# Substitutions in a minibinder directed at a Streptomyces WYL domain-containing protein

The target was a WYL domain-containing protein from *Streptomyces*.

Target sequence: MLSVLAAACRDHEIVTFGYATRRGAPGSRRVEPHSLVPAAGRWYLVAHDTRANDWRIYRLDRMTGPAPTGHRVPARTLPAPDPAAFVATKIATAPARYRAVATVHAPAVAVLARTQGLPERVIPIDEATCTVDLSGGSLARIAQLVVALAADYTLDADPEVVGYLRAAAERTLRRTQPVGDSRPEPGHGDVNG

Starting minibinder sequence: MTEEEREKRQARKYYRELKRYRRQLREFLRLIGGRHPDLRRMAERELRRTERLMRSAERFLRR

Modelled complex:
Amino acid sequence: MLSVLAAACRDHEIVTFGYATRRGAPGSRRVEPHSLVPAAGRWYLVAHDTRANDWRIYRLDRMTGPAPTGHRVPARTLPAPDPAAFVATKIATAPARYRAVATVHAPAVAVLARTQGLPERVIPIDEATCTVDLSGGSLARIAQLVVALAADYTLDADPEVVGYLRAAAERTLRRTQPVGDSRPEPGHGDVNG
Amino acid sequence: MTEEEREKRQARKYYRELKRYRRQLREFLRLIGGRHPDLRRMAERELRRTERLMRSAERFLRR
């Protein structure tokens, strides 16, 4: 796959491929390839999509059957200083319904293992700390990932995410009390347990 | 399977993916040669990061 796309980028040759998105069935794409860019453990194709008439990035691990068309076109100017900058901007500005980023007191490899997440979402700070981008379309899934961190963290997230996490934590505390042990509702002071 | 065993299993999977990515980065650097200095710098940074993560994974798996 990498060498086929690299040759198409070099030769300015239109390529077709199947492409899986998060929300839809796989669809065929027809693009003017520009550059291959490795970023955060993933490969991206920078290309001009002929149907959308716009620049896009495509993850290689979501592609099926990339095929050159034999149709070469004049090189198209990228609307960015370089392809690496274009990819970085697209990743950083990708829309997610709920934003959540954690700074975690655990090694990046442990966080990846615990969350079974994407390598591009985890950035090491040092051997013992990292950041993880937990952003997504499901509050329940974000909450699962936060619990899975199993380490101290600080969270920079949308108020809806914070509210969901606090409500889930409160419910957990209420529902894991020993049988036959009920605490009165807290007033303005401390409650003995 | 214990929680620790499950974590180590996932870390081994991740380590194999890092090895594949390192191999691909080395191939990419060879393919572009001296061309595309911005992409070369990016791929070299990715390679150093990948190698650092591989060492971290090795230490984690030895615990």

All structures and binding effects reported here were computed, and none was measured experimentally.

## Step 1: p.Gln24Met

In the starting design, the initial baseline, first-helix residue Gln24 lay against target Trp43 and hydrogen-bonded to it. All told, the p.Gln24Met variant was predicted to bind more weakly and was discarded. It could not be placed reliably on the target, possibly because methionine lacks the hydrogen-bonding amide.

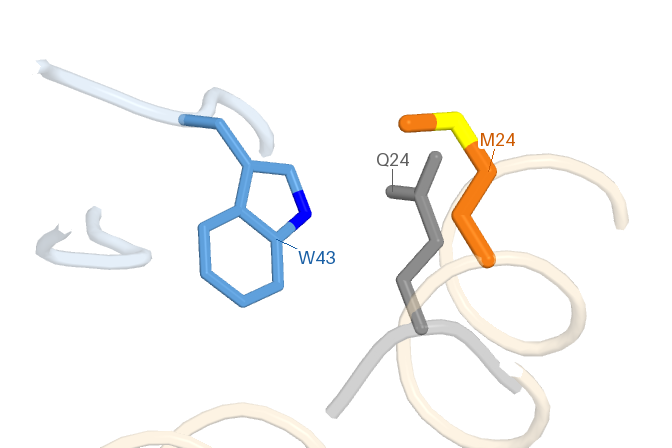
Binder substitution p.Gln24Met beside target Trp43, with the old side chain gray, the new one orange and target residues blue. The close-ups each come from a single predicted structure, whose polar contacts are dashed; a bond that most other predictions lack is treated as absent in the text.

## Step 2: p.Leu25Met and p.Arg52Lys

Binder Leu25 rested on target Pro38 and Trp43, whereas Arg52, in the second helix, had no persistent partner. Predicted binding after both substitutions was reduced, and they were dropped. No dependable binding mode emerged. Flexible methionine may have fitted the target's rings less well than branched leucine, although neither change was tested alone.

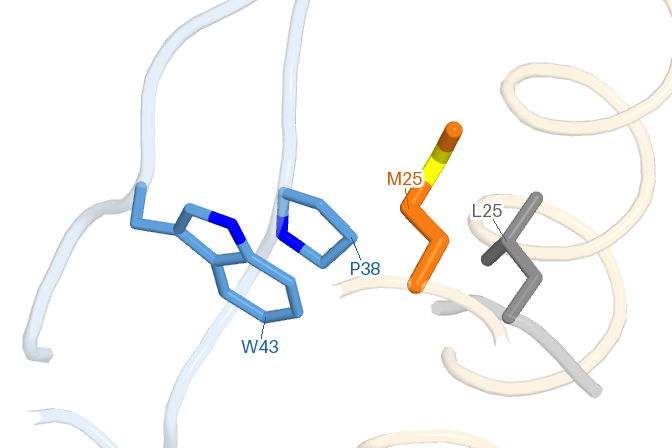
p.Leu25Met with target Pro38 and Trp43.

## Step 3: p.Asp38Lys and p.Leu39Trp

Early in the second helix, Asp38 touched the like-charged target Asp82, and Leu39 contacted target Pro83. The modelled affinity conferred by this pair trailed that of the baseline, which was retained. The binder's placement became uncertain. Lysine should have relieved the repulsion, so tryptophan's bulk was a plausible but unproven cause.

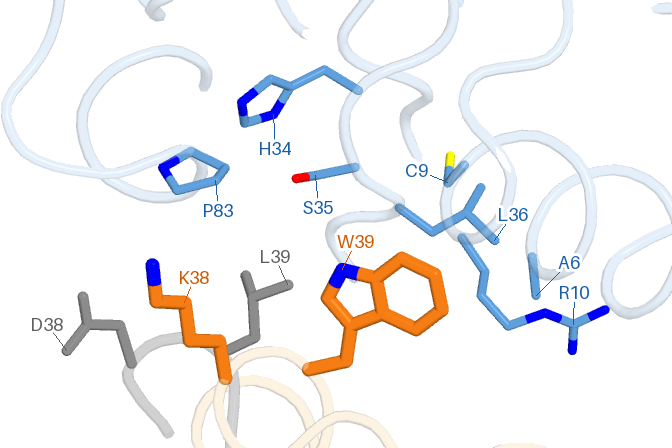
p.Leu39Trp and p.Asp38Lys near target Arg10, Leu36 and Pro83.

## Step 4: p.Glu46Arg

Second-helix Glu46 lay against target Pro38 and Ala39 and hydrogen-bonded to the backbone of Ala40 and Gly41. Overall, the p.Glu46Arg variant was expected to bind more weakly and was rejected. It yielded no convincing complex, perhaps because this target loop could not accommodate the large guanidinium group.

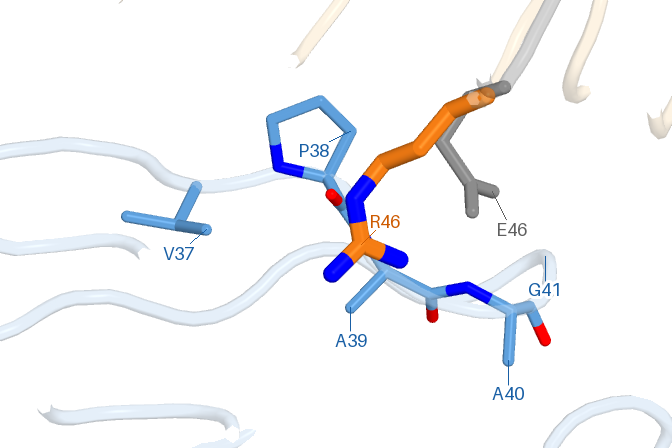
p.Glu46Arg, superimposed on the earlier design's pose, with target residues Val37 to Gly41.

## Step 5: p.Gln10Val and p.Ala11Phe

In the first helix, Gln10 contacted target Ala113 and Gln116, while Ala11 only grazed Ala113. Binding after these substitutions was computed to decline, and neither was kept. No reliable arrangement was found. Phenylalanine may have crowded the target helix, or valine may have been too short.

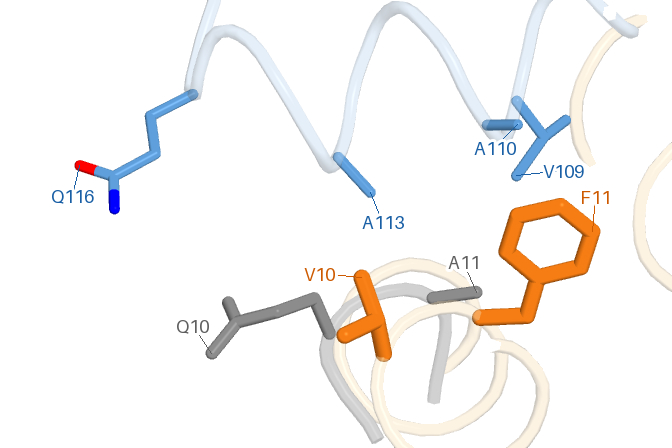
p.Ala11Phe and p.Gln10Val near target Ala113 and Gln116.

## Step 6: p.Phe28Tyr, p.Arg35Trp and p.Arg49His

First-helix Phe28 rested on target Leu36 and Trp43, loop residue Arg35 had no stable partner, and second-helix Arg49 hydrogen-bonded to the backbone of target Val122. The predicted affinity of the triple variant far exceeded that of the baseline, which it replaced.

Tyr28 kept the existing packing, reached target Pro38 and hydrogen-bonded to the Leu36 backbone. Trp35 lay against target Arg10, and His49 preserved the Val122 bond. Elsewhere, binder Leu31 met target Ala6, while Arg52 contacted target Pro124 and bonded to its backbone. The tyrosine hydroxyl offered an attractive explanation, but the individual contributions were unresolved.

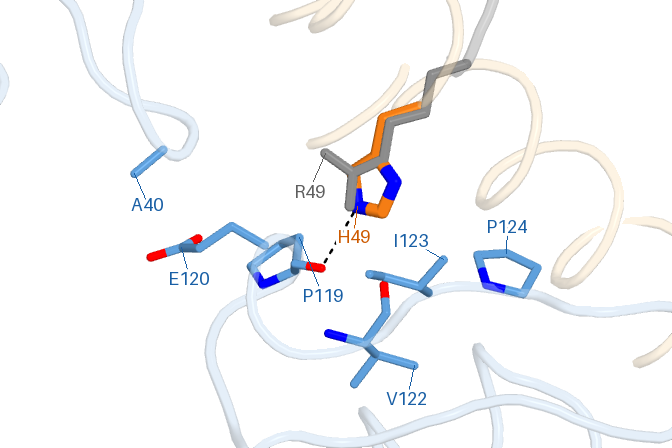
p.Arg49His with target Glu120, Val122 and Pro124.

## Step 7: p.Arg59Lys

Near the binder's C-terminus, Arg59 touched target Glu127. All told, the p.Arg59Lys variant was predicted to bind about as well, so the baseline stood. Lysine maintained the contact and formed a salt bridge, suggesting that either long, basic side chain suited this acidic partner.

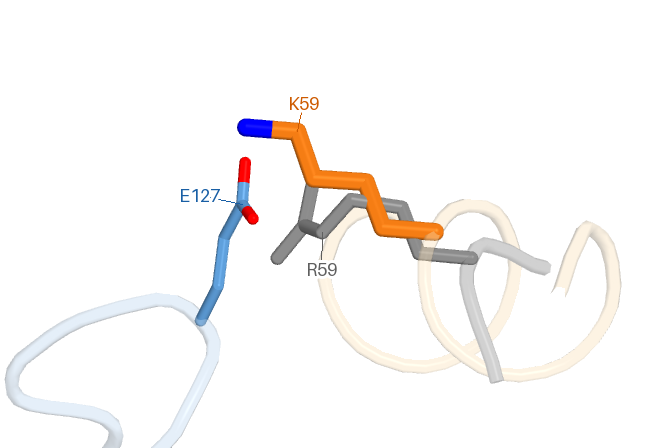
p.Arg59Lys with target Glu127.

## Step 8: p.Tyr21Arg, p.Ala57Val and p.Phe60Tyr

First-helix Tyr21 lay on target Gly41 and Trp43. In the second helix, Ala57 and Phe60 contacted target Val109, with Phe60 also reaching Ala110. Modelled binding after these substitutions was greatly reduced, and all were discarded.

Arg21 retained only Gly41, and Val57 and Tyr60 had no lasting contacts. Binder Glu7 and Gln10 also lost target Arg114 and Ala113, respectively. Removing an aromatic ring beside Trp43 while enlarging the residues facing Val109 probably disturbed both patches.

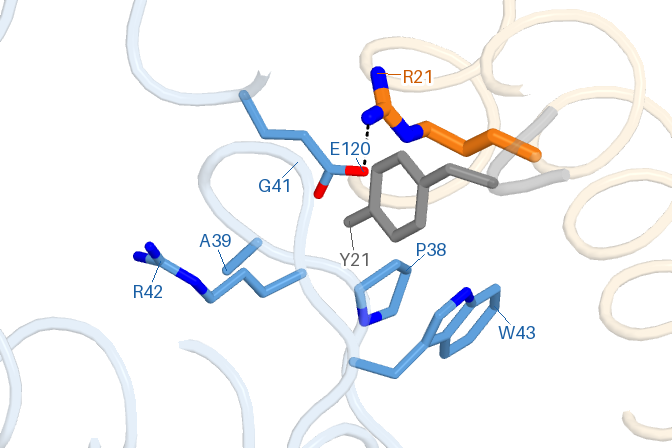
p.Tyr21Arg with target Pro38, Gly41 and Trp43.

## Step 9: p.Glu27Tyr, p.Ala57Asn and p.Arg59Glu

Binder Glu27 brushed target Leu2 and Ser3, Ala57 touched target Val109, and Arg59 touched target Glu127. The expected affinity of this combination trailed that of the baseline, and it was set aside.

Tyr27 settled against Ser3, but Asn57 and Glu59 disengaged. Binder Gln10 lost target Ala113, and Tyr14 lost target Pro119 and its bond to the Gly117 backbone. A polar amide facing Val109 and an acid facing Glu127 were both plausible liabilities.

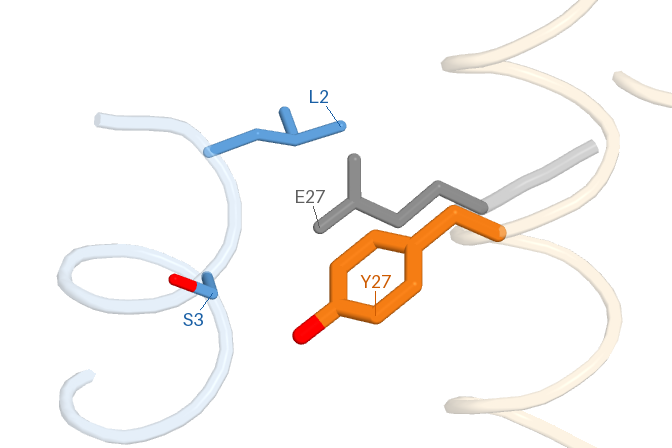
p.Glu27Tyr with target Leu2 and Ser3.

## Step 10: p.Arg6Gln and p.Gln24Ile

Binder Arg6 had no regular partner, whereas Gln24 contacted target Leu2 and Trp43 and hydrogen-bonded to the latter. Taken together, the substitutions were predicted to weaken binding greatly and were rejected. As with Met24, no trustworthy complex resulted. This again suggested a need for the amide, although p.Arg6Gln may have contributed.

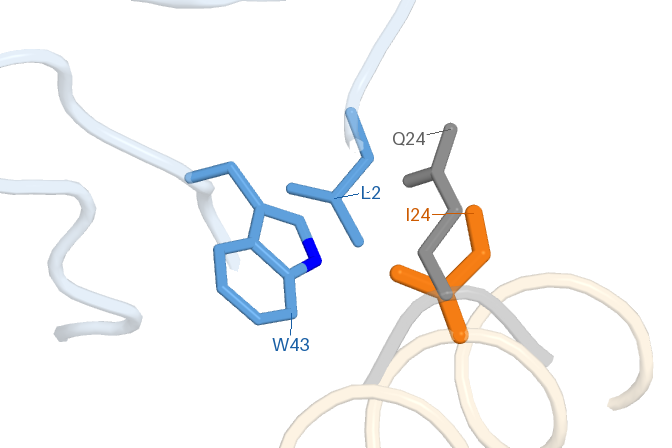
p.Gln24Ile with target Leu2 and Trp43.

## Step 11: p.Tyr21Trp and p.Ser56Gln

Binder Tyr21 rested on target Gly41 and Trp43, and second-helix Ser56 hydrogen-bonded to the backbone of target Ala108 and Val109. Computed binding after this pair was reduced, leaving the baseline in place.

Trp21 additionally reached target Pro38 and Arg42, but Gln56 bonded only to Ala108. Binder Leu31 and Met42 gained contacts, whereas Glu7, Tyr14 and Glu46 lost some, including the Tyr14 bond to target Gly117. The larger side chains may have shifted the binder, offsetting the extra packing.

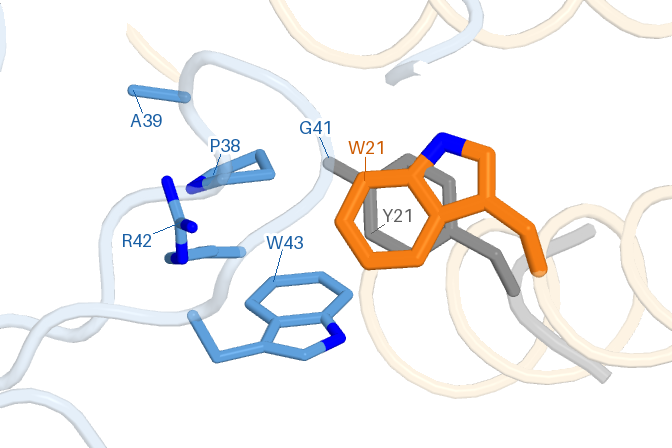
p.Tyr21Trp with target Pro38, Gly41, Arg42 and Trp43.

## Step 12: p.Gln10Ile

In the baseline, binder Gln10 touched only target Ala113. The predicted affinity conferred by p.Gln10Ile exceeded that of the baseline, and the substitution was adopted.

Ile10 contacted target Ala113 and Gln116. Binder Tyr14 also met Gln116 and bonded to its backbone, although Leu53 lost target Leu112. A nonpolar side chain probably suited the alanine methyl group. The earlier valine was shorter and came with Phe11, so it had not tested this preference cleanly.

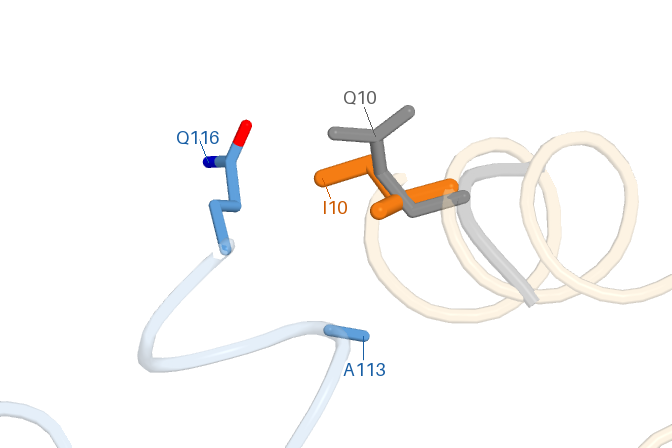
p.Gln10Ile with target Ala113 and Gln116.

## Step 13: p.Glu7Asp

First-helix Glu7 both lay against target Arg114 and formed a salt bridge with it. On balance, the p.Glu7Asp variant was modelled as binding more weakly and was discarded. Asp7 kept the salt bridge but not the packing, and binder Leu18 lost target Pro119. Side-chain length therefore appeared to matter alongside charge.

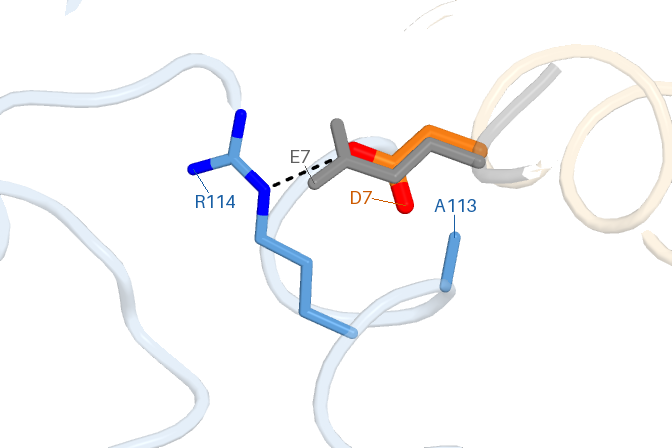
p.Glu7Asp with target Ala113 and Arg114.

## Step 14: p.Glu3Gln and p.Leu18Phe

In the first helix, Glu3 had no consistent partner and Leu18 contacted target Pro119. Predicted binding after both substitutions was improved, and this variant became the baseline.

Gln3 remained unengaged, while Phe18 stayed on Pro119. Binder Glu7 gained target Ala113 and Leu53 regained target Leu112, although Tyr14 lost its bond to target Gln116. Aromatic rings often pack well against proline, which might explain the gain, but p.Leu18Phe was not tested alone.

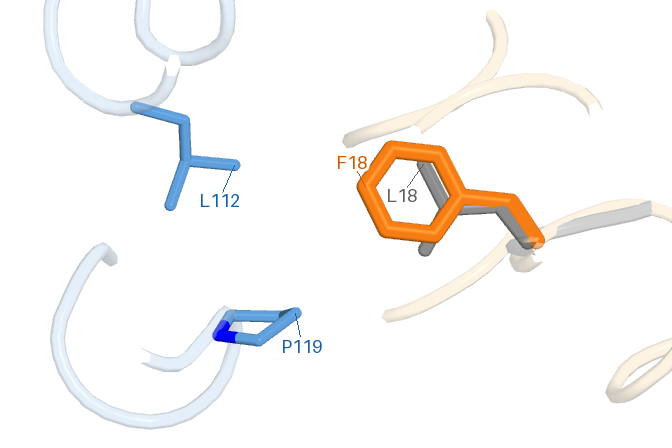
p.Leu18Phe with target Leu112 and Pro119.

## Step 15: p.Tyr28Ile

Binder Tyr28 lay against target Leu36, Pro38 and Trp43 and hydrogen-bonded to the Leu36 backbone. The computed affinity conferred by p.Tyr28Ile trailed that of the baseline, so tyrosine was retained.

Ile28 touched only target Leu2 and Trp43. Binder Leu39 and Met42 gained contacts along the target strand from Leu36 to Pro38, and Asp38 was no longer close to target Asp82, but Leu31 lost target Leu2 and Ala6. These adjustments apparently could not replace the ring and its hydroxyl.

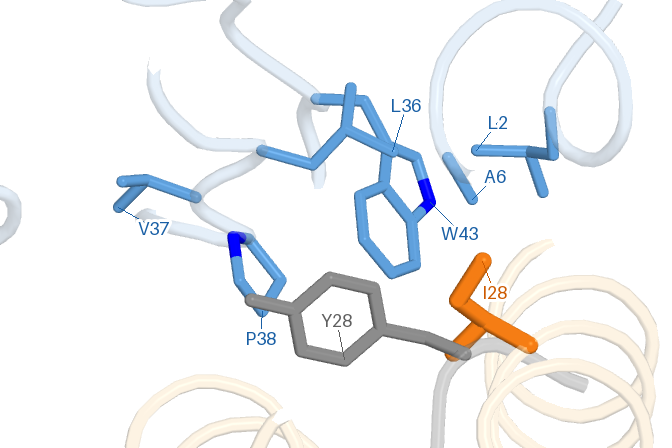
p.Tyr28Ile with target Leu2, Leu36, Pro38 and Trp43.

## Step 16: p.Trp35Arg, p.Met42Leu and p.Glu46Lys

Binder Trp35 contacted target Arg10, Met42 touched target Ala84, and Glu46 hydrogen-bonded to the backbone of target Gly41. Altogether, this variant was predicted to bind about as well as the baseline and was not adopted.

Arg35 still reached Arg10, while Leu42 and Lys46 exchanged their former contacts for target Pro38, and small gains and losses occurred elsewhere. Tryptophan thus seemed dispensable in this combination. The tolerance of lysine also suggested that positive charge alone did not explain the Arg46 result.

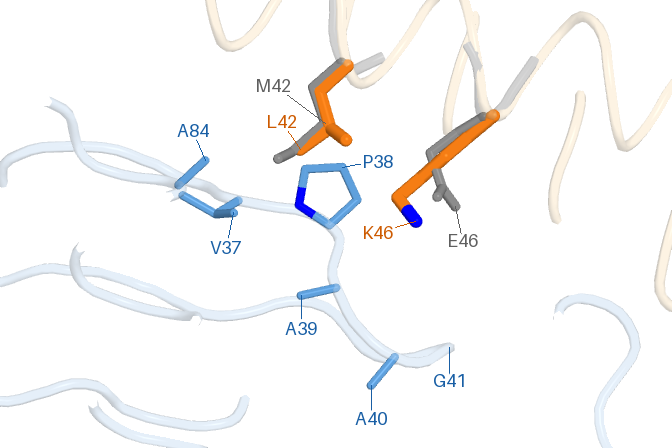
p.Glu46Lys and p.Met42Leu with target Pro38, Gly41 and Ala84.

## The resulting design

The best design arose in step 14 and carried p.Glu3Gln, p.Gln10Ile, p.Leu18Phe, p.Phe28Tyr, p.Arg35Trp and p.Arg49His. It was predicted to bind far better than the starting design, through a confidently modelled interface.

Final minibinder sequence: MTQEEREKRIARKYYREFKRYRRQLREYLRLIGGWHPDLRRMAERELRHTERLMRSAERFLRR

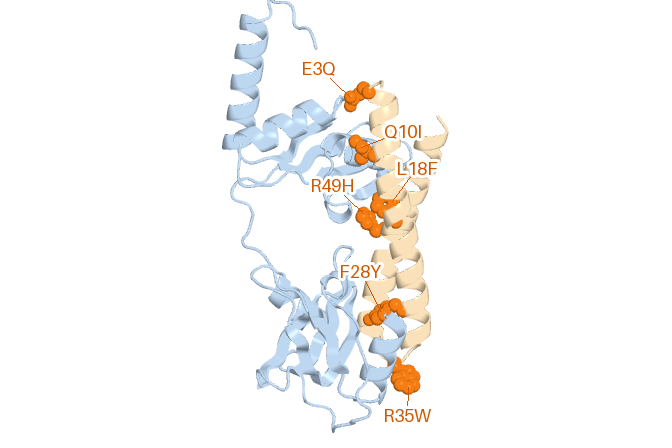
The final complex, with the target pale blue, the binder pale orange and side chains differing from the start as orange spheres.

## Preferences of the target

Around target Leu36, Pro38 and Trp43, the predictions favored an aromatic ring with a hydroxyl at binder position 28 and a hydrogen-bonding amide at 24, with Tyr21 and Leu25 retained alongside. Along target Ala113 to Pro119, they favored a long acid at 7, nonpolar isoleucine at 10 and probably an aromatic at 18, with Tyr14 between the last two. Near target Val109, the better-predicted designs kept small residues at 56 and 57 and phenylalanine at 60. Binder His49 and Arg52 supplied hydrogen bonds to the target backbone, and either arginine or lysine served at 59.

The predictions disfavored nonpolar residues at 24, isoleucine at 28, a shortened acid at 7 and arginine at 46. Evidence from combined substitutions also argued, less directly, against replacing Tyr21, adding bulk at 11, 39, 56 or 57, and placing an acid opposite target Glu127.